Side-chain replacements in a minibinder designed against ribosomal protein L7/L12

The starting design was a 73-residue minibinder modelled against 50S ribosomal protein L7/L12 from Candidatus Saccharibacteria.

Target sequence: MSELPEKQIKRLRSLIQEAETNLAAARELLNSVVGDGNIVTTPREVIVSAPEGKIIEGVFDGQIMIDQDGKNYPVPANYASKSKLVEGDIMKLTITPEGKFLYKQIGPVERKTVIGTLTHHDDKYFVEVSGREYEILYASVTYFRLREGAQVSVVIPANNAQANWAAVEAAL

Starting binder sequence: GYFNEDGEYVPGYDDMTEEAFQIMLRNFVFPSEEAAQAFFRLMAGYSAEERRATYAALLERHMRRYFRRVGLQ

All structures and binding effects were evaluated by computation, and none was measured. Below, target residues are labelled as such, and all others belong to the binder.

The first helix of the binder lay across target Y73, P74, I95 and F101, presenting A20, F21, I23, M24 and F28, while N27 hydrogen-bonded to the backbone of target N72. From the third helix, L59, M63, Y66 and F67 covered an adjoining surface that included target K54, I95, P97 and F101. Y9 and P11 in the second strand, with nearby D15, reached target P76, Y79 and Y103. Each mutant was made from and compared with the best design so far, termed the template, which changed only where stated.

(1) Y13->Q replaced a loop tyrosine that had no persistent contact with the target. The mutant was predicted to bind about as well as the template. The binder settled differently, but Q13 also stayed clear of the target, which probably explains why the ring was dispensable in this template.

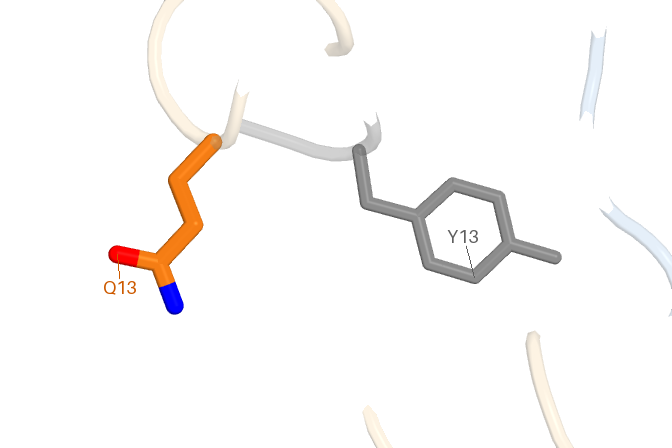
Y13->Q, with no target residue near enough to draw; in the close-ups the old side chain is gray, the new one orange and target residues blue. Only one of the repeated predictions is pictured each time, with dashes for its possible hydrogen bonds; the text counts only contacts that most of the models share.

(2) Y9->L was combined with E60->P. Y9 had rested against target Y79, and E60, in the third helix, had grazed target P97, E98 and G99. Modelling suggested that the binder lost much of its affinity. No reliable bound arrangement emerged. Proline may have disrupted the helix, or leucine may have substituted poorly for an aromatic ring, but the two effects were not separated.

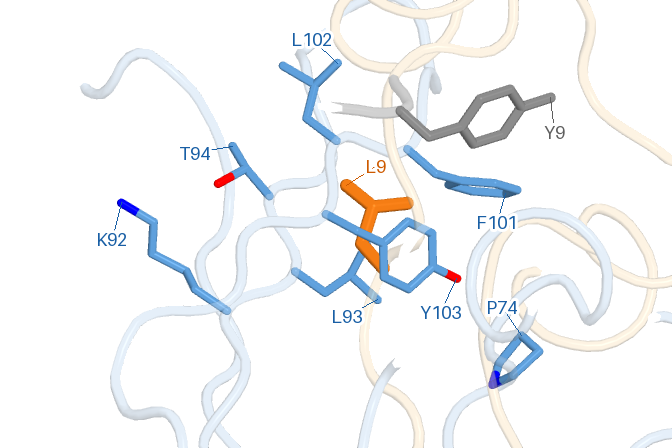
Y9->L laid onto the template's pose, with target residues including P74, F101, L102 and Y103.

(3) M16->F and R61->Q altered a loop methionine touching target F101 and a third-helix arginine with no steady partner. Against the target, the mutant was predicted to perform on par with the template. In a shifted complex, F16 met target P74, P76 and Y103, Q61 brushed target L23, and L42 reached target L29. The phenylalanine appeared to trade one hydrophobic contact site for another.

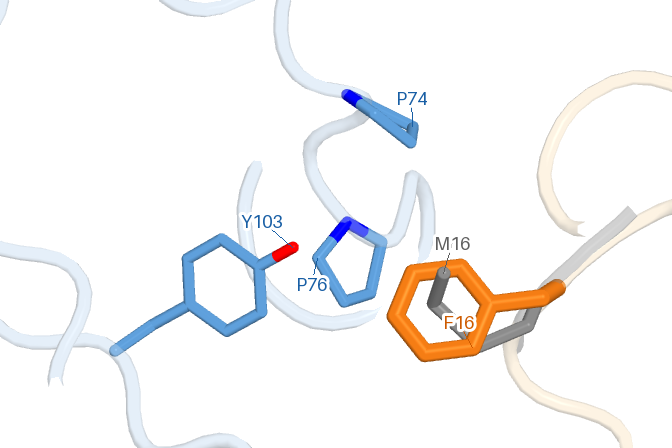
M16->F with target P74, P76 and Y103.

(4) D15->E lengthened an acidic loop residue that lay against target P76. The mutant was predicted to bind better, and it became the template. E15 kept the same partner, while the binder repositioned so that F30, F39 and Y46 met target L23, A19 and L15, respectively. The extra methylene may have allowed a better fit without sacrificing charge, although the local contacts did not explain the gain.

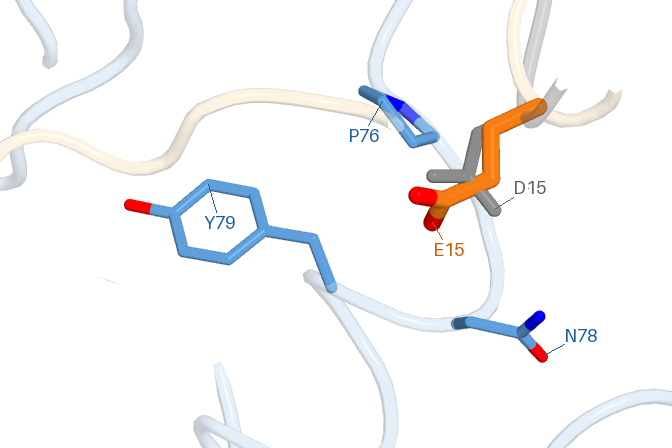
D15->E with target P76, N78 and Y79.

(5) A57->W put a large ring in the third helix, where alanine had touched target I16. Modelling suggested that the binder retained its affinity. W57 lay against target R13 instead, and the binder moved, giving up the newly acquired contacts of F30, F39 and Y46. Their loss at no evident cost suggested that they contributed little.

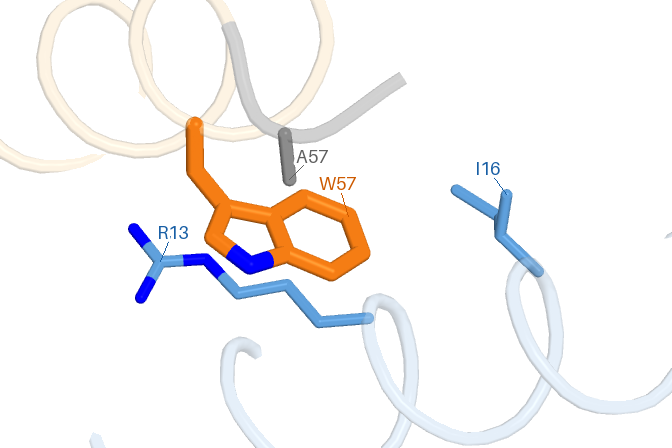
A57->W with target R13 and I16.

(6) P31->I was paired with R64->W. The loop proline had contacted target L30, and the third-helix arginine had skirted target P97 and E98. The mutant was predicted to perform far worse than the template. W64 leaned on target P97 and hydrogen-bonded to its backbone, but I31 had no stable partner. The binder shifted, separating P11 from target F101, F30 from target L23 and F39 from target A19. Losing a loop-stiffening proline or a positive charge near target E98 could each have been responsible.

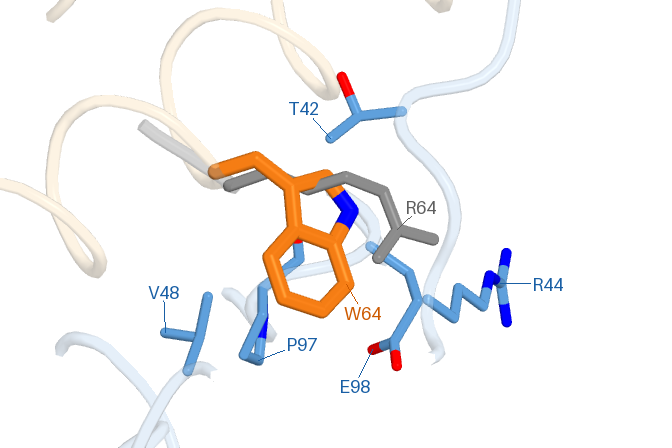
R64->W with target T42, R44, V48, P97 and E98.

(7) V70->T introduced a hydroxyl at a third-helix position that made no lasting target contact. The mutant was predicted to bind about equally well. T70, similar in shape to valine, likewise stayed off the target. The binder moved and the contacts of F30, F39 and Y46 again disappeared, consistent with their being peripheral.

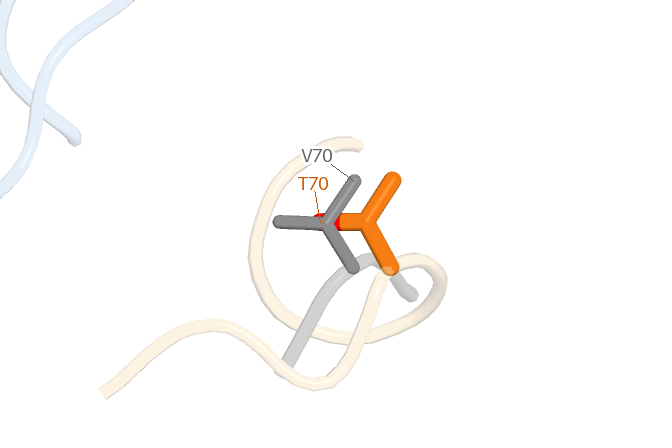
V70->T, with no target residue near enough to draw.

(8) R69->M removed a positive charge from the third helix, at another position without a steady partner. In the model, the binder kept its affinity for the target. M69 formed no persistent contact either, so the charge probably mattered little to the interface.

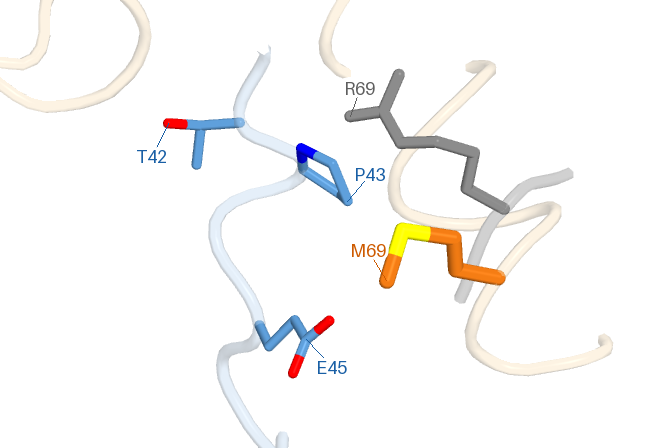
R69->M with target T42, P43 and E45.

(9) I23->M exchanged a branched first-helix residue, in contact with target P74, for a longer, unbranched one. The mutant was predicted to outperform the template and was carried forward. M23 spread across target N72, Y73 and P74. In addition, M16 gained contact with target P74 and P76, and N27 with target K71. The reach and flexibility of methionine probably let it follow this stretch of target more closely.

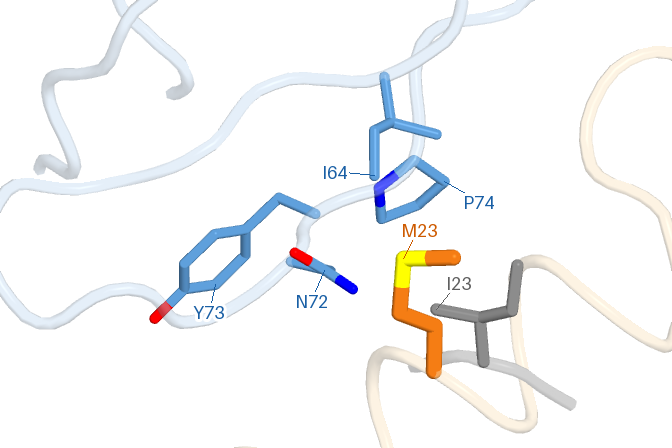
I23->M with target I64, N72, Y73 and P74.

(10) D6->N and F21->Y were introduced together. The backbone of loop residue D6 had hydrogen-bonded to target K104, and F21, in the first helix, had abutted target F101. Predicted binding was about equal to that of the template. Both interactions survived, although M16 left target P76. The tolerance was plausible, since a backbone bond need not depend on side-chain charge and tyrosine preserves the aromatic ring.

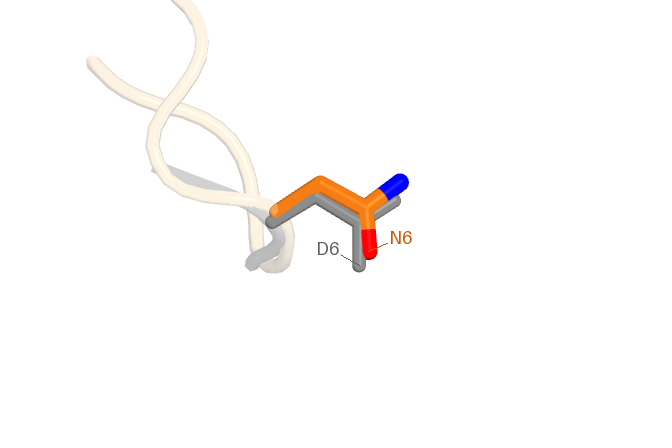
D6->N, with no target residue near enough to draw.

(11) F21->L substituted an aliphatic side chain for the ring adjoining target F101. Modelling suggested that the binder lost affinity. L21 made no steady contact, and M16 withdrew from target P74 and P76. Leucine's short, branched shape may have fitted this site poorly, though the lost contacts alone did not establish the cause.

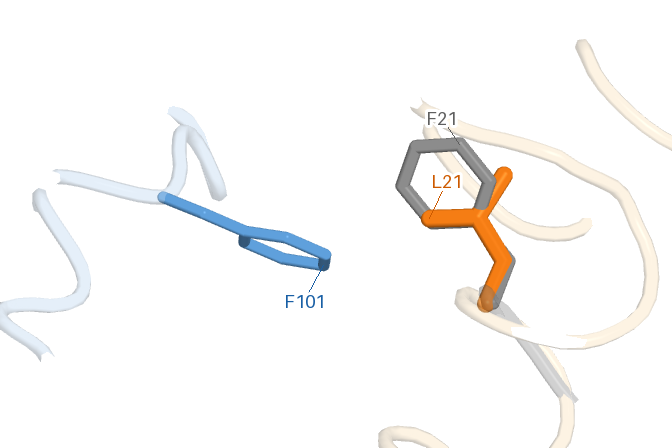
F21->L with target F101.

(12) F39->Y added a hydroxyl to a second-helix ring that had touched target A19 and L23. The mutant was expected to perform on par with the template. As the binder shifted, Y39 moved to target L29, R61 formed a salt bridge with target D36, and M16 lost target P76. Such easy exchange of partners suggested a loosely defined edge of the interface.

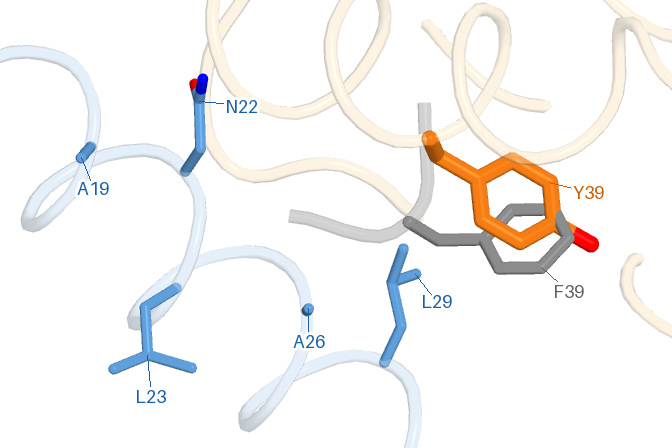
F39->Y with target A19, N22, L23, A26 and L29.

(13) A35->M and L42->A enlarged one second-helix residue and trimmed another. A35 had only brushed target L30, whereas L42 had sat against target A26. The mutant was predicted to bind about as well as the template. M35 met target R11 and L12, A42 met target I16, and F39 gained target L15. R61 paired with target E18, while M16 lost target P76. Rearranging contacts in this region again seemed to make little difference.

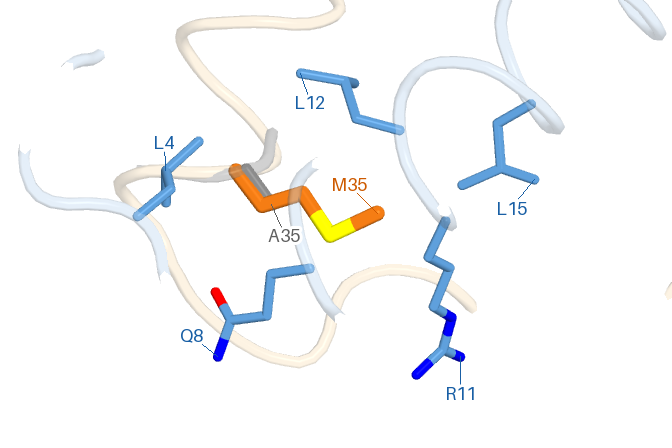
A35->M with target L4, Q8, R11, L12 and L15.

(14) E15->I placed a hydrophobic residue in the loop where glutamate had lightly touched target P76, N78 and Y79. Modelling suggested a large loss of affinity. The binder could no longer be placed on the target with confidence. Because both aspartate and glutamate had supported a complex, the position may need a polar or acidic group, or the loop may not accommodate branching so close to the backbone.

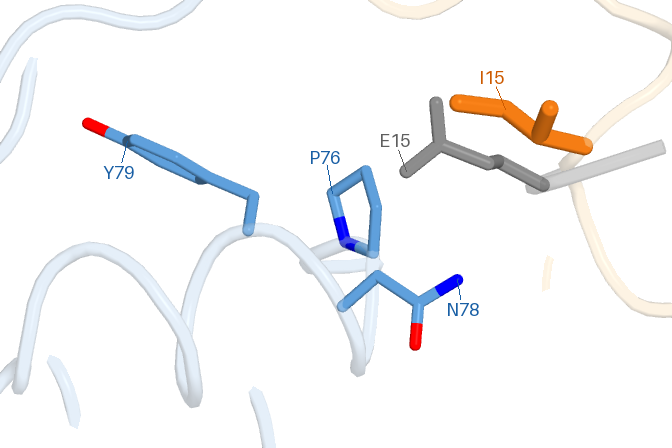
E15->I laid onto the template's pose, with target P76, N78 and Y79.

(15) F21->M was combined with M63->W. F21 had contacted target F101, and M63, in the third helix, had covered target K54 and I95. The mutant's predicted performance matched that of the template. W63 kept both partners, but M21 had none, M16 left target P74 and P76, and M24 left target I95. These losses resembled those of F21->L, yet carried no penalty. Either tryptophan compensated, or those contacts did not account for the leucine result.

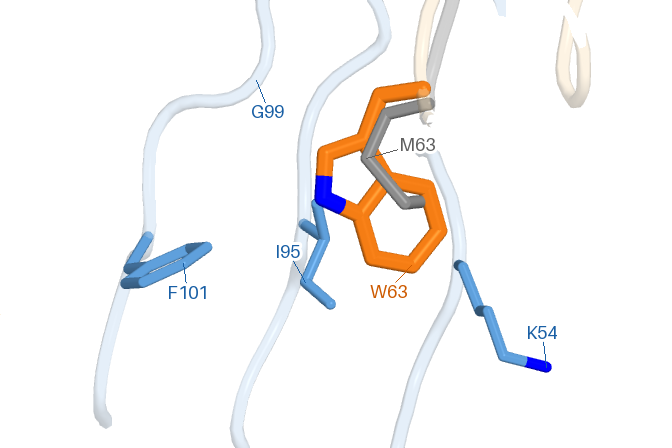
M63->W with target K54, I95, G99 and F101.

(16) P11->L and G12->S changed the end of the second strand and the following loop. P11 had lain against target P76, F101 and Y103, while G12 had no regular partner. The mutant was predicted to bind better and became the template. L11 retained target P76 and formed a main-chain hydrogen bond with target F101, and S12 grazed target G99, K100 and F101. The binder shifted, bringing Y9 to target Y103, V10 to target K100 and Y13 to target G99. Meanwhile, M16 left target P74 and P76, and F21 left target F101. Unlike proline, leucine has a backbone NH, which may have improved pairing with the target strand, but serine could also have helped by restricting the loop.

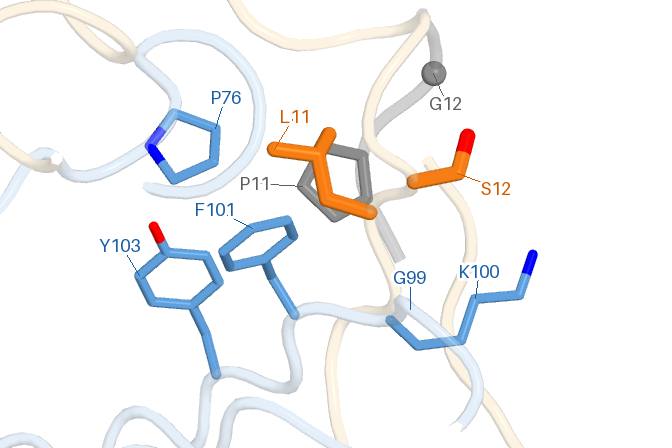
P11->L and G12->S with target P76, G99, K100, F101 and Y103.

(17) Y9->H was paired with N27->Y. Y9 had contacted target P76, Y79 and Y103, pairing its backbone with the last. N27, in the first helix, had touched target K71 and Y73 and hydrogen-bonded to the backbone of target N72. Modelling suggested that affinity fell sharply. Both new residues kept these interactions, except that H9 missed target P76. In the shifted complex, L11 gained target F101 and Y103 and E15 gained target P76, but V10, Y13 and M16 lost target K100, G99 and F101, respectively. The smaller ring at 9 or the greater bulk at 27 may have unseated the strand and loop.

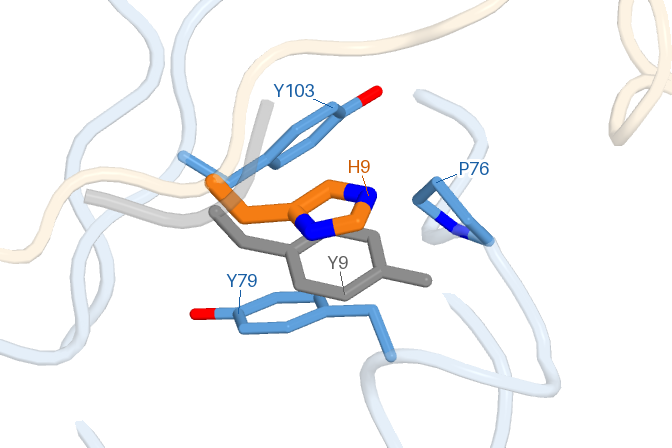
Y9->H with target P76, Y79 and Y103.

(18) V10->E and F67->Y made two contact residues more polar. V10, in the second strand, had touched target K100 and L102, and F67, in the third helix, had covered target G53, K54, T96 and P97. The mutant was predicted to perform worse than the template. E10 kept its partners and added a salt bridge to target K100, while Y67 exchanged packing against target K54 for hydrogen bonds to the backbone of target K54 and I95. The binder moved, L11 gained target F101 and Y103, and D6 lost its bond to target K104. The new polar interactions may not have repaid the cost of shedding water, though neither replacement was tested alone.

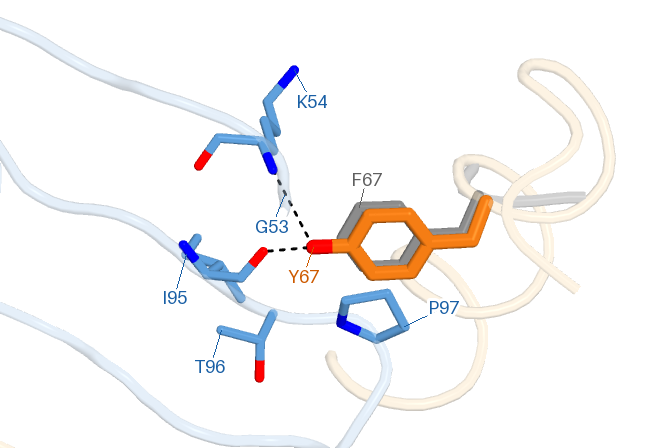
F67->Y with target G53, K54, I95, T96 and P97.

The best design was mutant 16, which carried P11->L, G12->S, D15->E and I23->M. It was predicted to bind far better than the starting design, with a confidently modelled interface.

Final binder sequence: GYFNEDGEYVLSYDEMTEEAFQMMLRNFVFPSEEAAQAFFRLMAGYSAEERRATYAALLERHMRRYFRRVGLQ

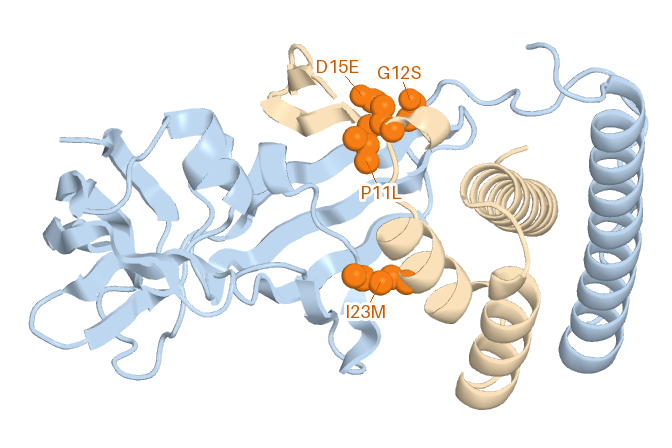
The final complex, with the target pale blue, the binder pale orange and side chains that differ from the start as orange spheres.

Overall, the predictions favored a binder that paired a strand with target F101 and Y103 and covered the neighboring surface with hydrophobic helical side chains. The preferred strand had tyrosine at 9 against target P76, Y79 and Y103, valine at 10, and leucine and serine at 11 and 12. Position 15 favored glutamate over aspartate, and position 23 favored flexible methionine along target N72 to P74. M24, F28, L59, M63, Y66 and F67 supplied nonpolar surface to target K54, Y73, I95, P97 and F101, while N27 bonded to the backbone of target N72. Most of these last positions were supported by their contacts rather than by individual replacements.

The predictions argued against isoleucine at 15 and leucine at 21, where phenylalanine or tyrosine served. They also disfavored the pairs Y9->L with E60->P, P31->I with R64->W, Y9->H with N27->Y, and V10->E with F67->Y, without showing which member was responsible. Changes in the second helix or at 57, 69 and 70 brought no predicted benefit, and an added salt bridge or hydrogen bond did not by itself signal a better design.